# Exploring a minibinder for the molybdopterin synthase sulfur carrier subunit

The target is an archaeal molybdopterin synthase sulfur carrier subunit, which delivers sulfur during molybdenum cofactor synthesis. The binding site spans a largely hydrophobic patch of strands, a neighboring helix and loops bearing charged residues, and the C-terminal tail.

Target sequence: MNILIKYFAHYREKTGKKEEYVEGDFKTVGELVAYLEENYKIGTESLMIAVNRRVVTEEKHLSQGDEVAIFPPVSGG

Starting minibinder, 92 residues: MSPDARRAQARLVNLADAAAYLRGVLRNPGDEKSAANLEKIRRAALGLRRQFDAVWRSVPPGEISGRMRAARAKFYRIFNLIMRDLAEFAAQ

All structures and binding outcomes here are computational estimates, not measurements. Each candidate makes one replacement in the binder and is compared with the running best, initially the starting design.

## R43L

Problem: Binder Arg43, in helix 2, grazes target Val74. What does leucine do here?

Solution: Predicted binding is about the same, so arginine stays. Leu43 finds no steady contact, suggesting that the original touch contributes little.

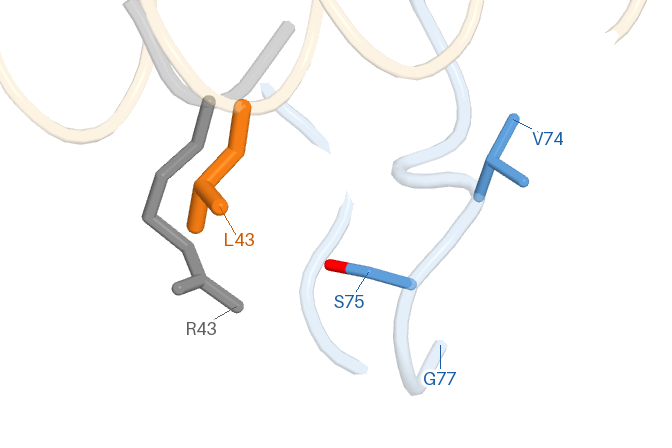
R43L near target Val74, Ser75 and Gly77, with the old side chain gray, the new one orange and target residues blue. Each close-up shows one of several predicted models, with close polar atoms joined by dashes; the description keeps to bonds found in a majority of the models.

## N14S

Problem: In helix 1, binder Asn14 rests against target Arg12 and hydrogen-bonds to it. How does the smaller serine fare?

Solution: It is level by the score and is not kept. Ser14 still touches Arg12 and bonds to the backbone of target Ala9, perhaps an even trade.

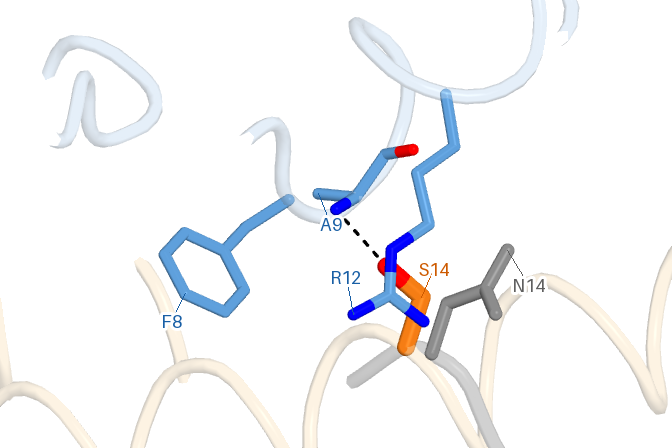
N14S with target Phe8, Ala9 and Arg12.

## N14W

Problem: What if binder Asn14, with its bond to target Arg12, becomes a bulky tryptophan?

Solution: This is expected to hurt. Trp14 lies against target Arg12 and Lys18 but makes no hydrogen bond. Asparagine and serine each make one, which may explain the difference.

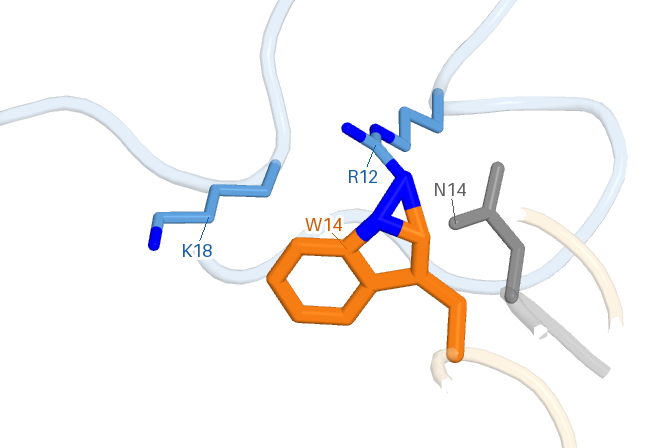
N14W with target Arg12 and Lys18.

## N37W

Problem: Binder Asn37, in helix 2, sits against target Val55. Does tryptophan suit this hydrophobic neighbor?

Solution: The candidate is inferior by the score. Trp37 has no lasting contact, and binder Ile41 also loses Val55. The large ring probably fits poorly and disturbs nearby packing.

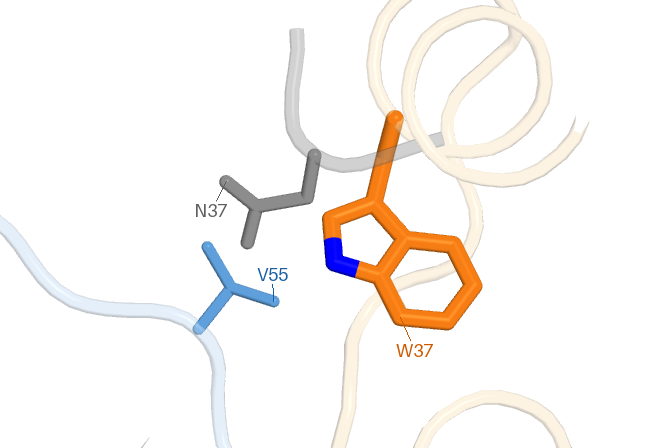
N37W beside target Val55.

## Y21I

Problem: Binder Tyr21, in helix 1, nestles among target Lys6, Phe8, Arg53, Ala69 and Phe71 and hydrogen-bonds to Glu67. Can isoleucine take its place?

Solution: The replacement is predicted to impair binding severely, and the binder can no longer be placed reliably. Isoleucine lacks both the broad ring and the hydroxyl that probably anchor it.

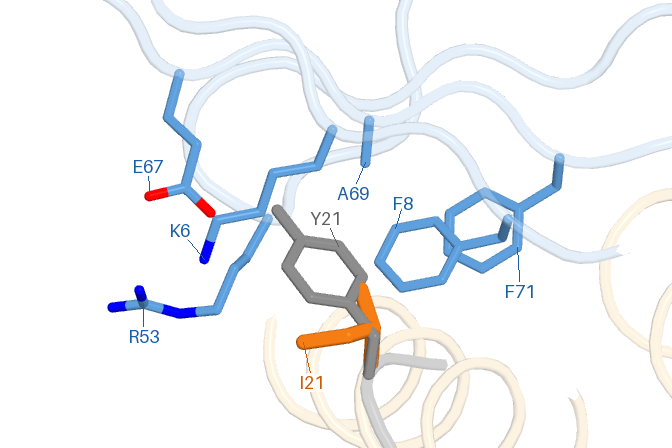
Y21I with target Phe8, Glu67 and Phe71.

## Y21L

Problem: Leucine suits helices better than isoleucine does. Can it replace binder Tyr21 against target Phe8, Glu67 and Phe71?

Solution: It is far inferior by the score, again without a dependable bound arrangement. Hydrophobicity and helix preference apparently cannot substitute for tyrosine's shape and chemistry.

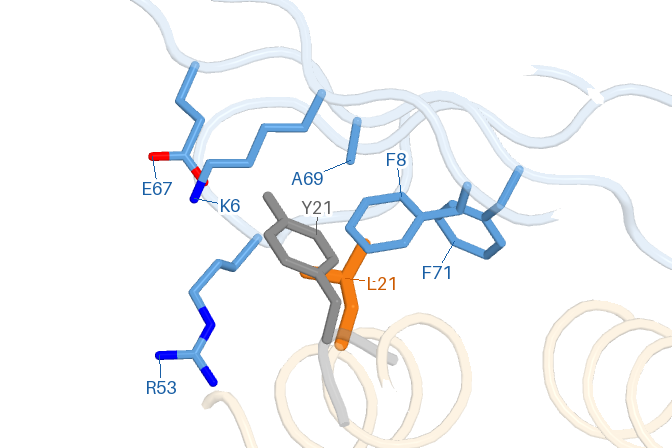
Y21L with target Phe8, Glu67 and Phe71.

## R50Q

Problem: Binder Arg50, in helix 2, brushes Ser75 and Gly77 in the target's tail. What happens with glutamine?

Solution: R50Q is predicted to improve binding and enters the running best. Gln50 hydrogen-bonds to the Ser75 backbone, suggesting that the shorter, neutral amide meets the tail more readily.

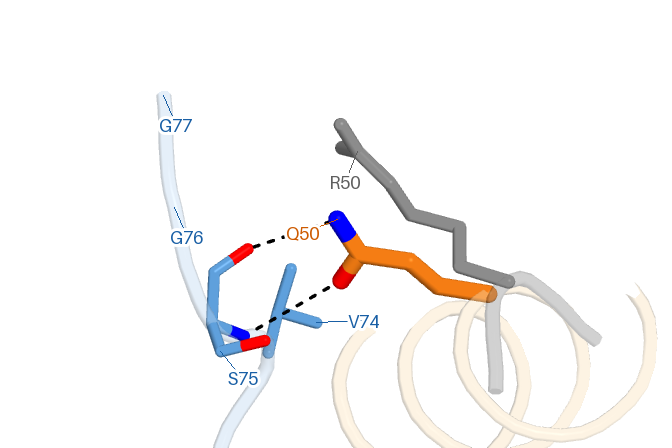
R50Q beside target Val74 through Gly77.

## R43V

Problem: With Gln50 in place, what if binder Arg43, in faint contact with target Val74, becomes valine?

Solution: Valine is expected to hurt. It does settle against Val74, so the contacts don't explain the result. Unlike arginine and leucine, it branches near the backbone, which may destabilize the helix.

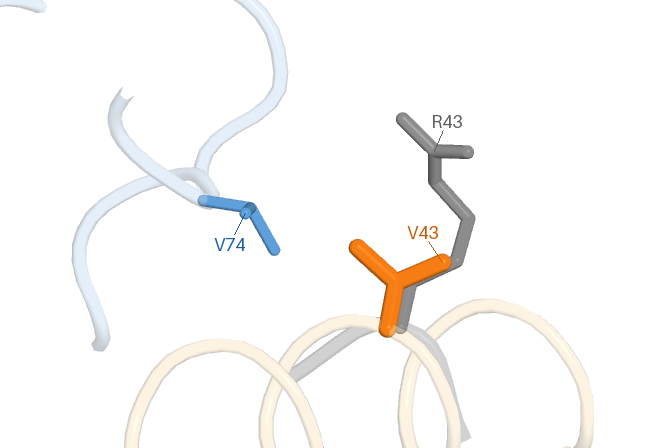
R43V beside target Val74.

## N28W

Problem: In the binder's loop, Asn28 hydrogen-bonds to the backbone of target Arg53. How does tryptophan compare?

Solution: By the score, it is inferior. Trp28 leans on target Arg53 and Arg54, but the bond disappears, as do those from binder Gly30 and Asp31. The added bulk probably shifts the loop.

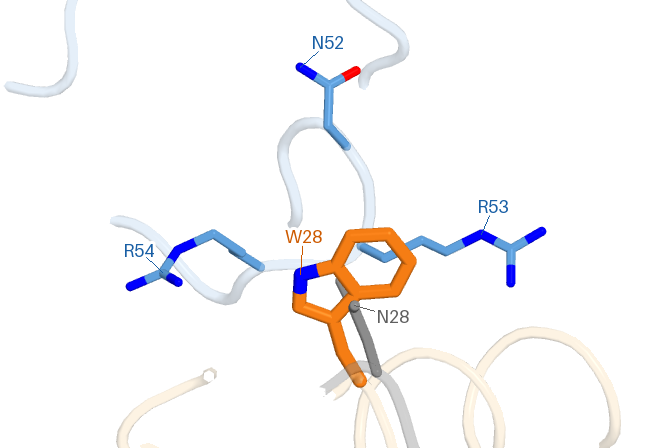
N28W with target Asn52, Arg53 and Arg54.

## D31M

Problem: Binder Asp31, in the same loop, touches target Arg54 and hydrogen-bonds to the Val55 backbone. What does methionine change?

Solution: It is expected to help, and joins R50Q in the running best. Met31 lies against both residues, while binder Val25 gains contact with target Ala50. The extra nonpolar packing seems to outweigh the lost bond.

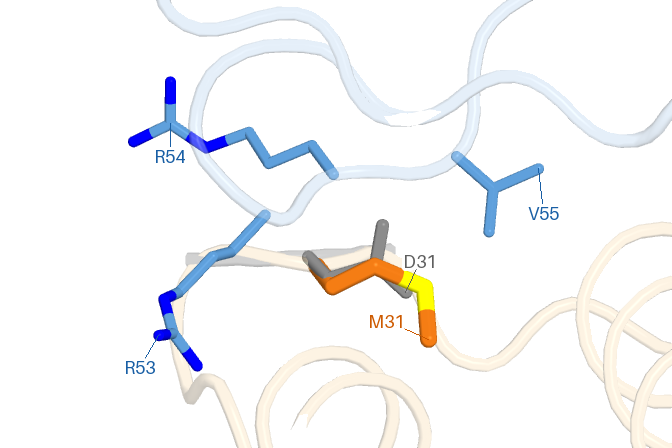
D31M with target Arg53, Arg54 and Val55.

## A18D

Problem: Binder Ala18, in helix 1, rests on target Phe8. How does a charged aspartate fare there?

Solution: This candidate is superior by the score, so A18D is carried forward too. Asp18 keeps the Phe8 contact, hydrogen-bonds to the backbone of target Ala9 and forms a salt bridge with target Arg12. These partners likely offset the cost of bringing a charge into the interface.

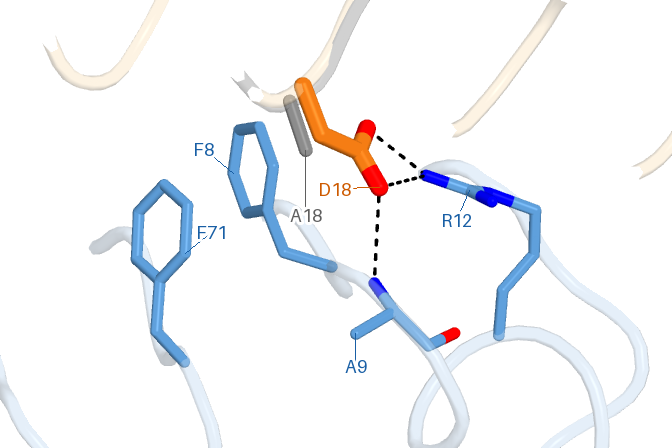
A18D with target Phe8, Ala9 and Arg12.

## A44W

Problem: Binder Ala44, in helix 2, meets target Met48 and Phe71. Does tryptophan suit this hydrophobic patch?

Solution: It is expected to hurt badly. Trp44 additionally reaches target Ala9, Pro72 and Val74, but binder Leu15, Leu22 and Val25 lose contacts. The ring may wedge helix 1 out of position.

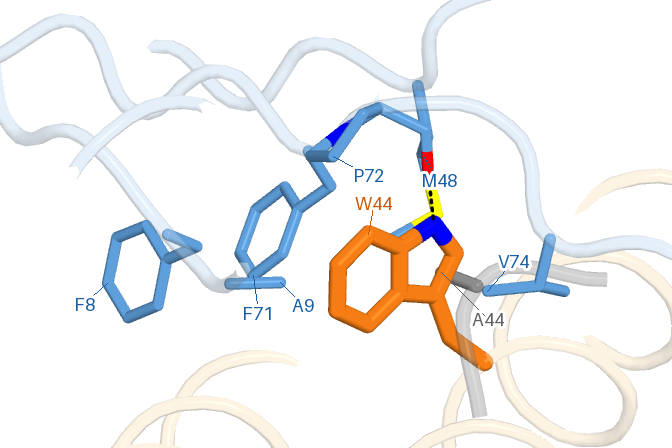
A44W with target Met48, Phe71, Pro72 and Val74.

## L48P

Problem: Binder Leu48, in helix 2, presses against target Phe71. What follows from a proline here?

Solution: Proline is predicted to impair binding. It only skims target Ala9, and binder Arg43 and Gln50 lose hold of target Val74. Lacking a backbone amide hydrogen, proline probably distorts the helix.

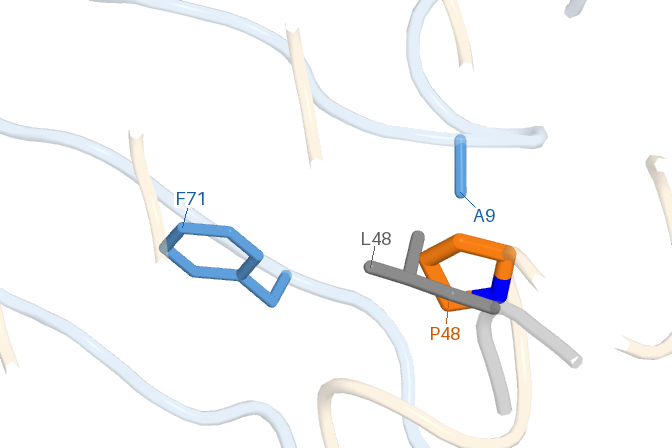
L48P with target Ala9 and Phe71.

## Q51R

Problem: Binder Gln51, in helix 2, touches target Ala9 and His10 and hydrogen-bonds to the latter's backbone. What does arginine offer?

Solution: No real change is predicted, and glutamine stays. Arg51 swaps those contacts for a salt bridge with target Glu13, apparently of similar value.

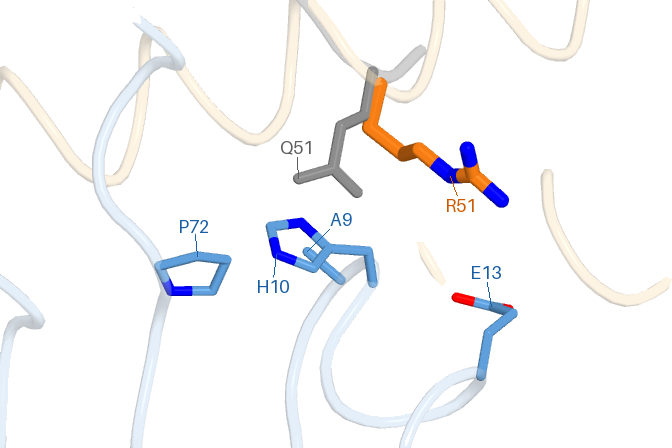
Q51R with target Ala9, His10 and Glu13.

## G24K

Problem: Binder Gly24, in helix 1, scarcely reaches target Arg53. Does lysine make a difference?

Solution: The candidate roughly ties with the running best and is set aside. Lys24 has no stable partner, perhaps because it turns toward solvent, away from the like-charged arginine.

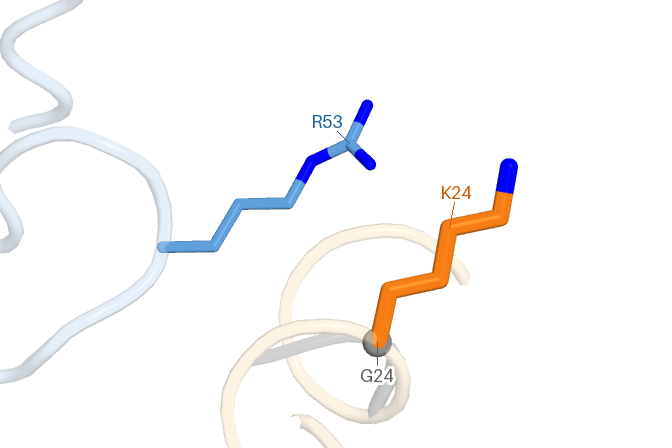
G24K near target Arg53.

## Q51N

Problem: What if binder Gln51, against target Ala9 and His10, is shortened to asparagine?

Solution: This is expected neither to help nor to hurt, so Gln51 remains. Asn51 loses the packing but keeps the bond to the His10 backbone, which may be enough.

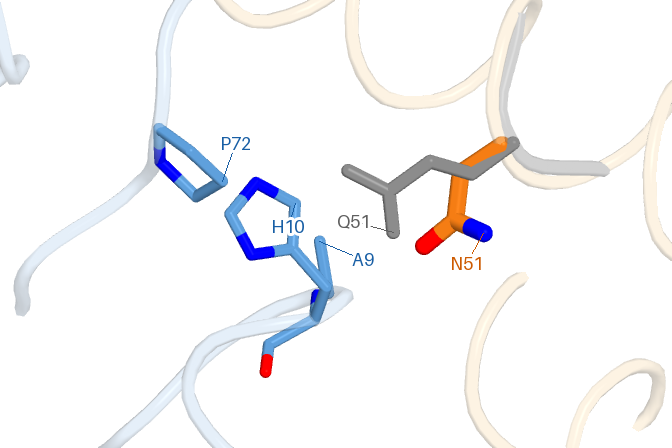
Q51N with target Ala9, His10 and Pro72.

## R11K

Problem: Binder Arg11, in helix 1, forms a salt bridge with target Glu13. How does lysine compare?

Solution: The two are comparable by the score, and arginine stays. Lys11 touches Glu13 without the bridge, while binder Gln51 gains a hydrogen bond to that glutamate, possibly compensating.

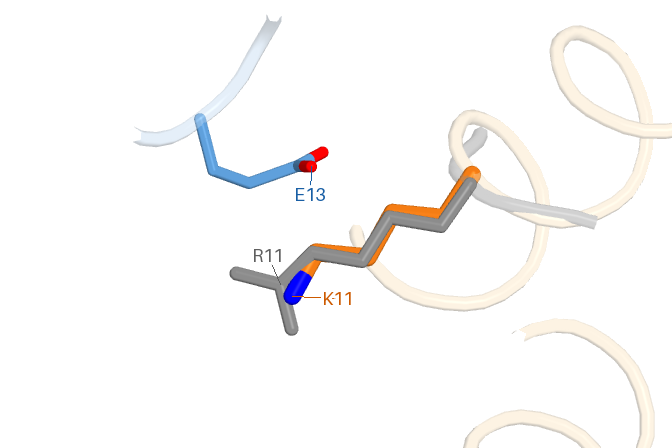
R11K beside target Glu13.

## K33R

Problem: Binder Lys33 sits in the loop without a persistent target contact. What does arginine do?

Solution: Predicted binding holds steady, and the replacement is not kept. Arg33 finds no partner either, so this position probably lies outside the interface.

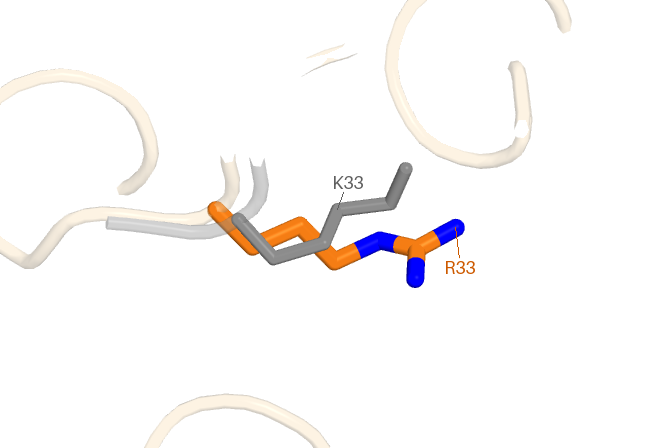
K33R, with no target residue close enough to draw.

## G24D

Problem: Binder Gly24 lightly touches target Arg53. What happens with a negatively charged aspartate?

Solution: The candidate is about equal by the score, leaving the running best unchanged. Asp24 forms a salt bridge with Arg53, but binder Arg43 loses its packing against target Val74. The effects may cancel, or the bridge may simply be worth little.

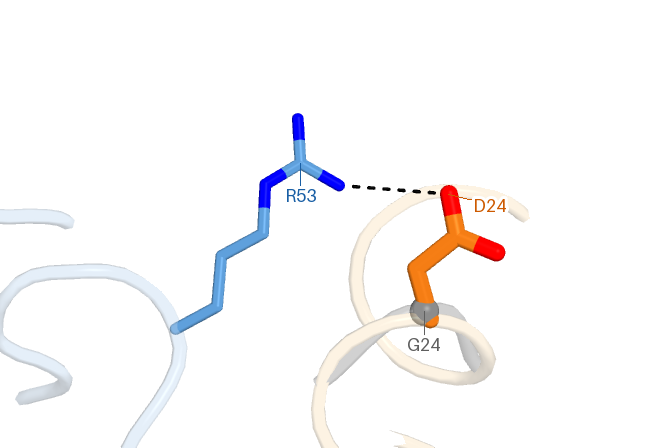
G24D near target Arg53.

## R50Q/D31M/A18D

The overall best carries R50Q/D31M/A18D. It is far superior to the start by the score, and its interface is predicted with confidence.

Final sequence: MSPDARRAQARLVNLADDAAYLRGVLRNPGMEKSAANLEKIRRAALGLRQQFDAVWRSVPPGEISGRMRAARAKFYRIFNLIMRDLAEFAAQ

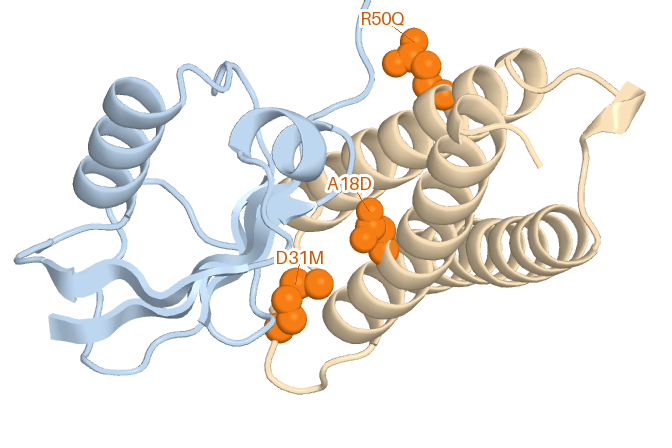
The final complex, with the target pale blue, the binder pale orange and the side chains of R50Q/D31M/A18D as orange spheres.

## What this target wants from a binder

The predictions favor tyrosine at binder position 21, its ring against target Phe8 and Phe71 and its hydroxyl toward Glu67. Nearby, a small Ala44 and a helix-friendly Leu48 in the binder suit the patch formed by target Met48 and Phe71.

Around this core, they favor aspartate at binder position 18 for target Arg12 and the Ala9 backbone, methionine at 31 for target Arg54 and Val55, and glutamine at 50 for the target's tail. Compact hydrogen-bonding side chains suit binder positions 14 and 28, while 11, 24, 33 and 51 tolerate the alternatives tried.

The predictions argue against isoleucine or leucine at binder position 21, tryptophan at 14, 28, 37 and especially 44, and residues that may strain helix 2, namely valine at 43 and proline at 48.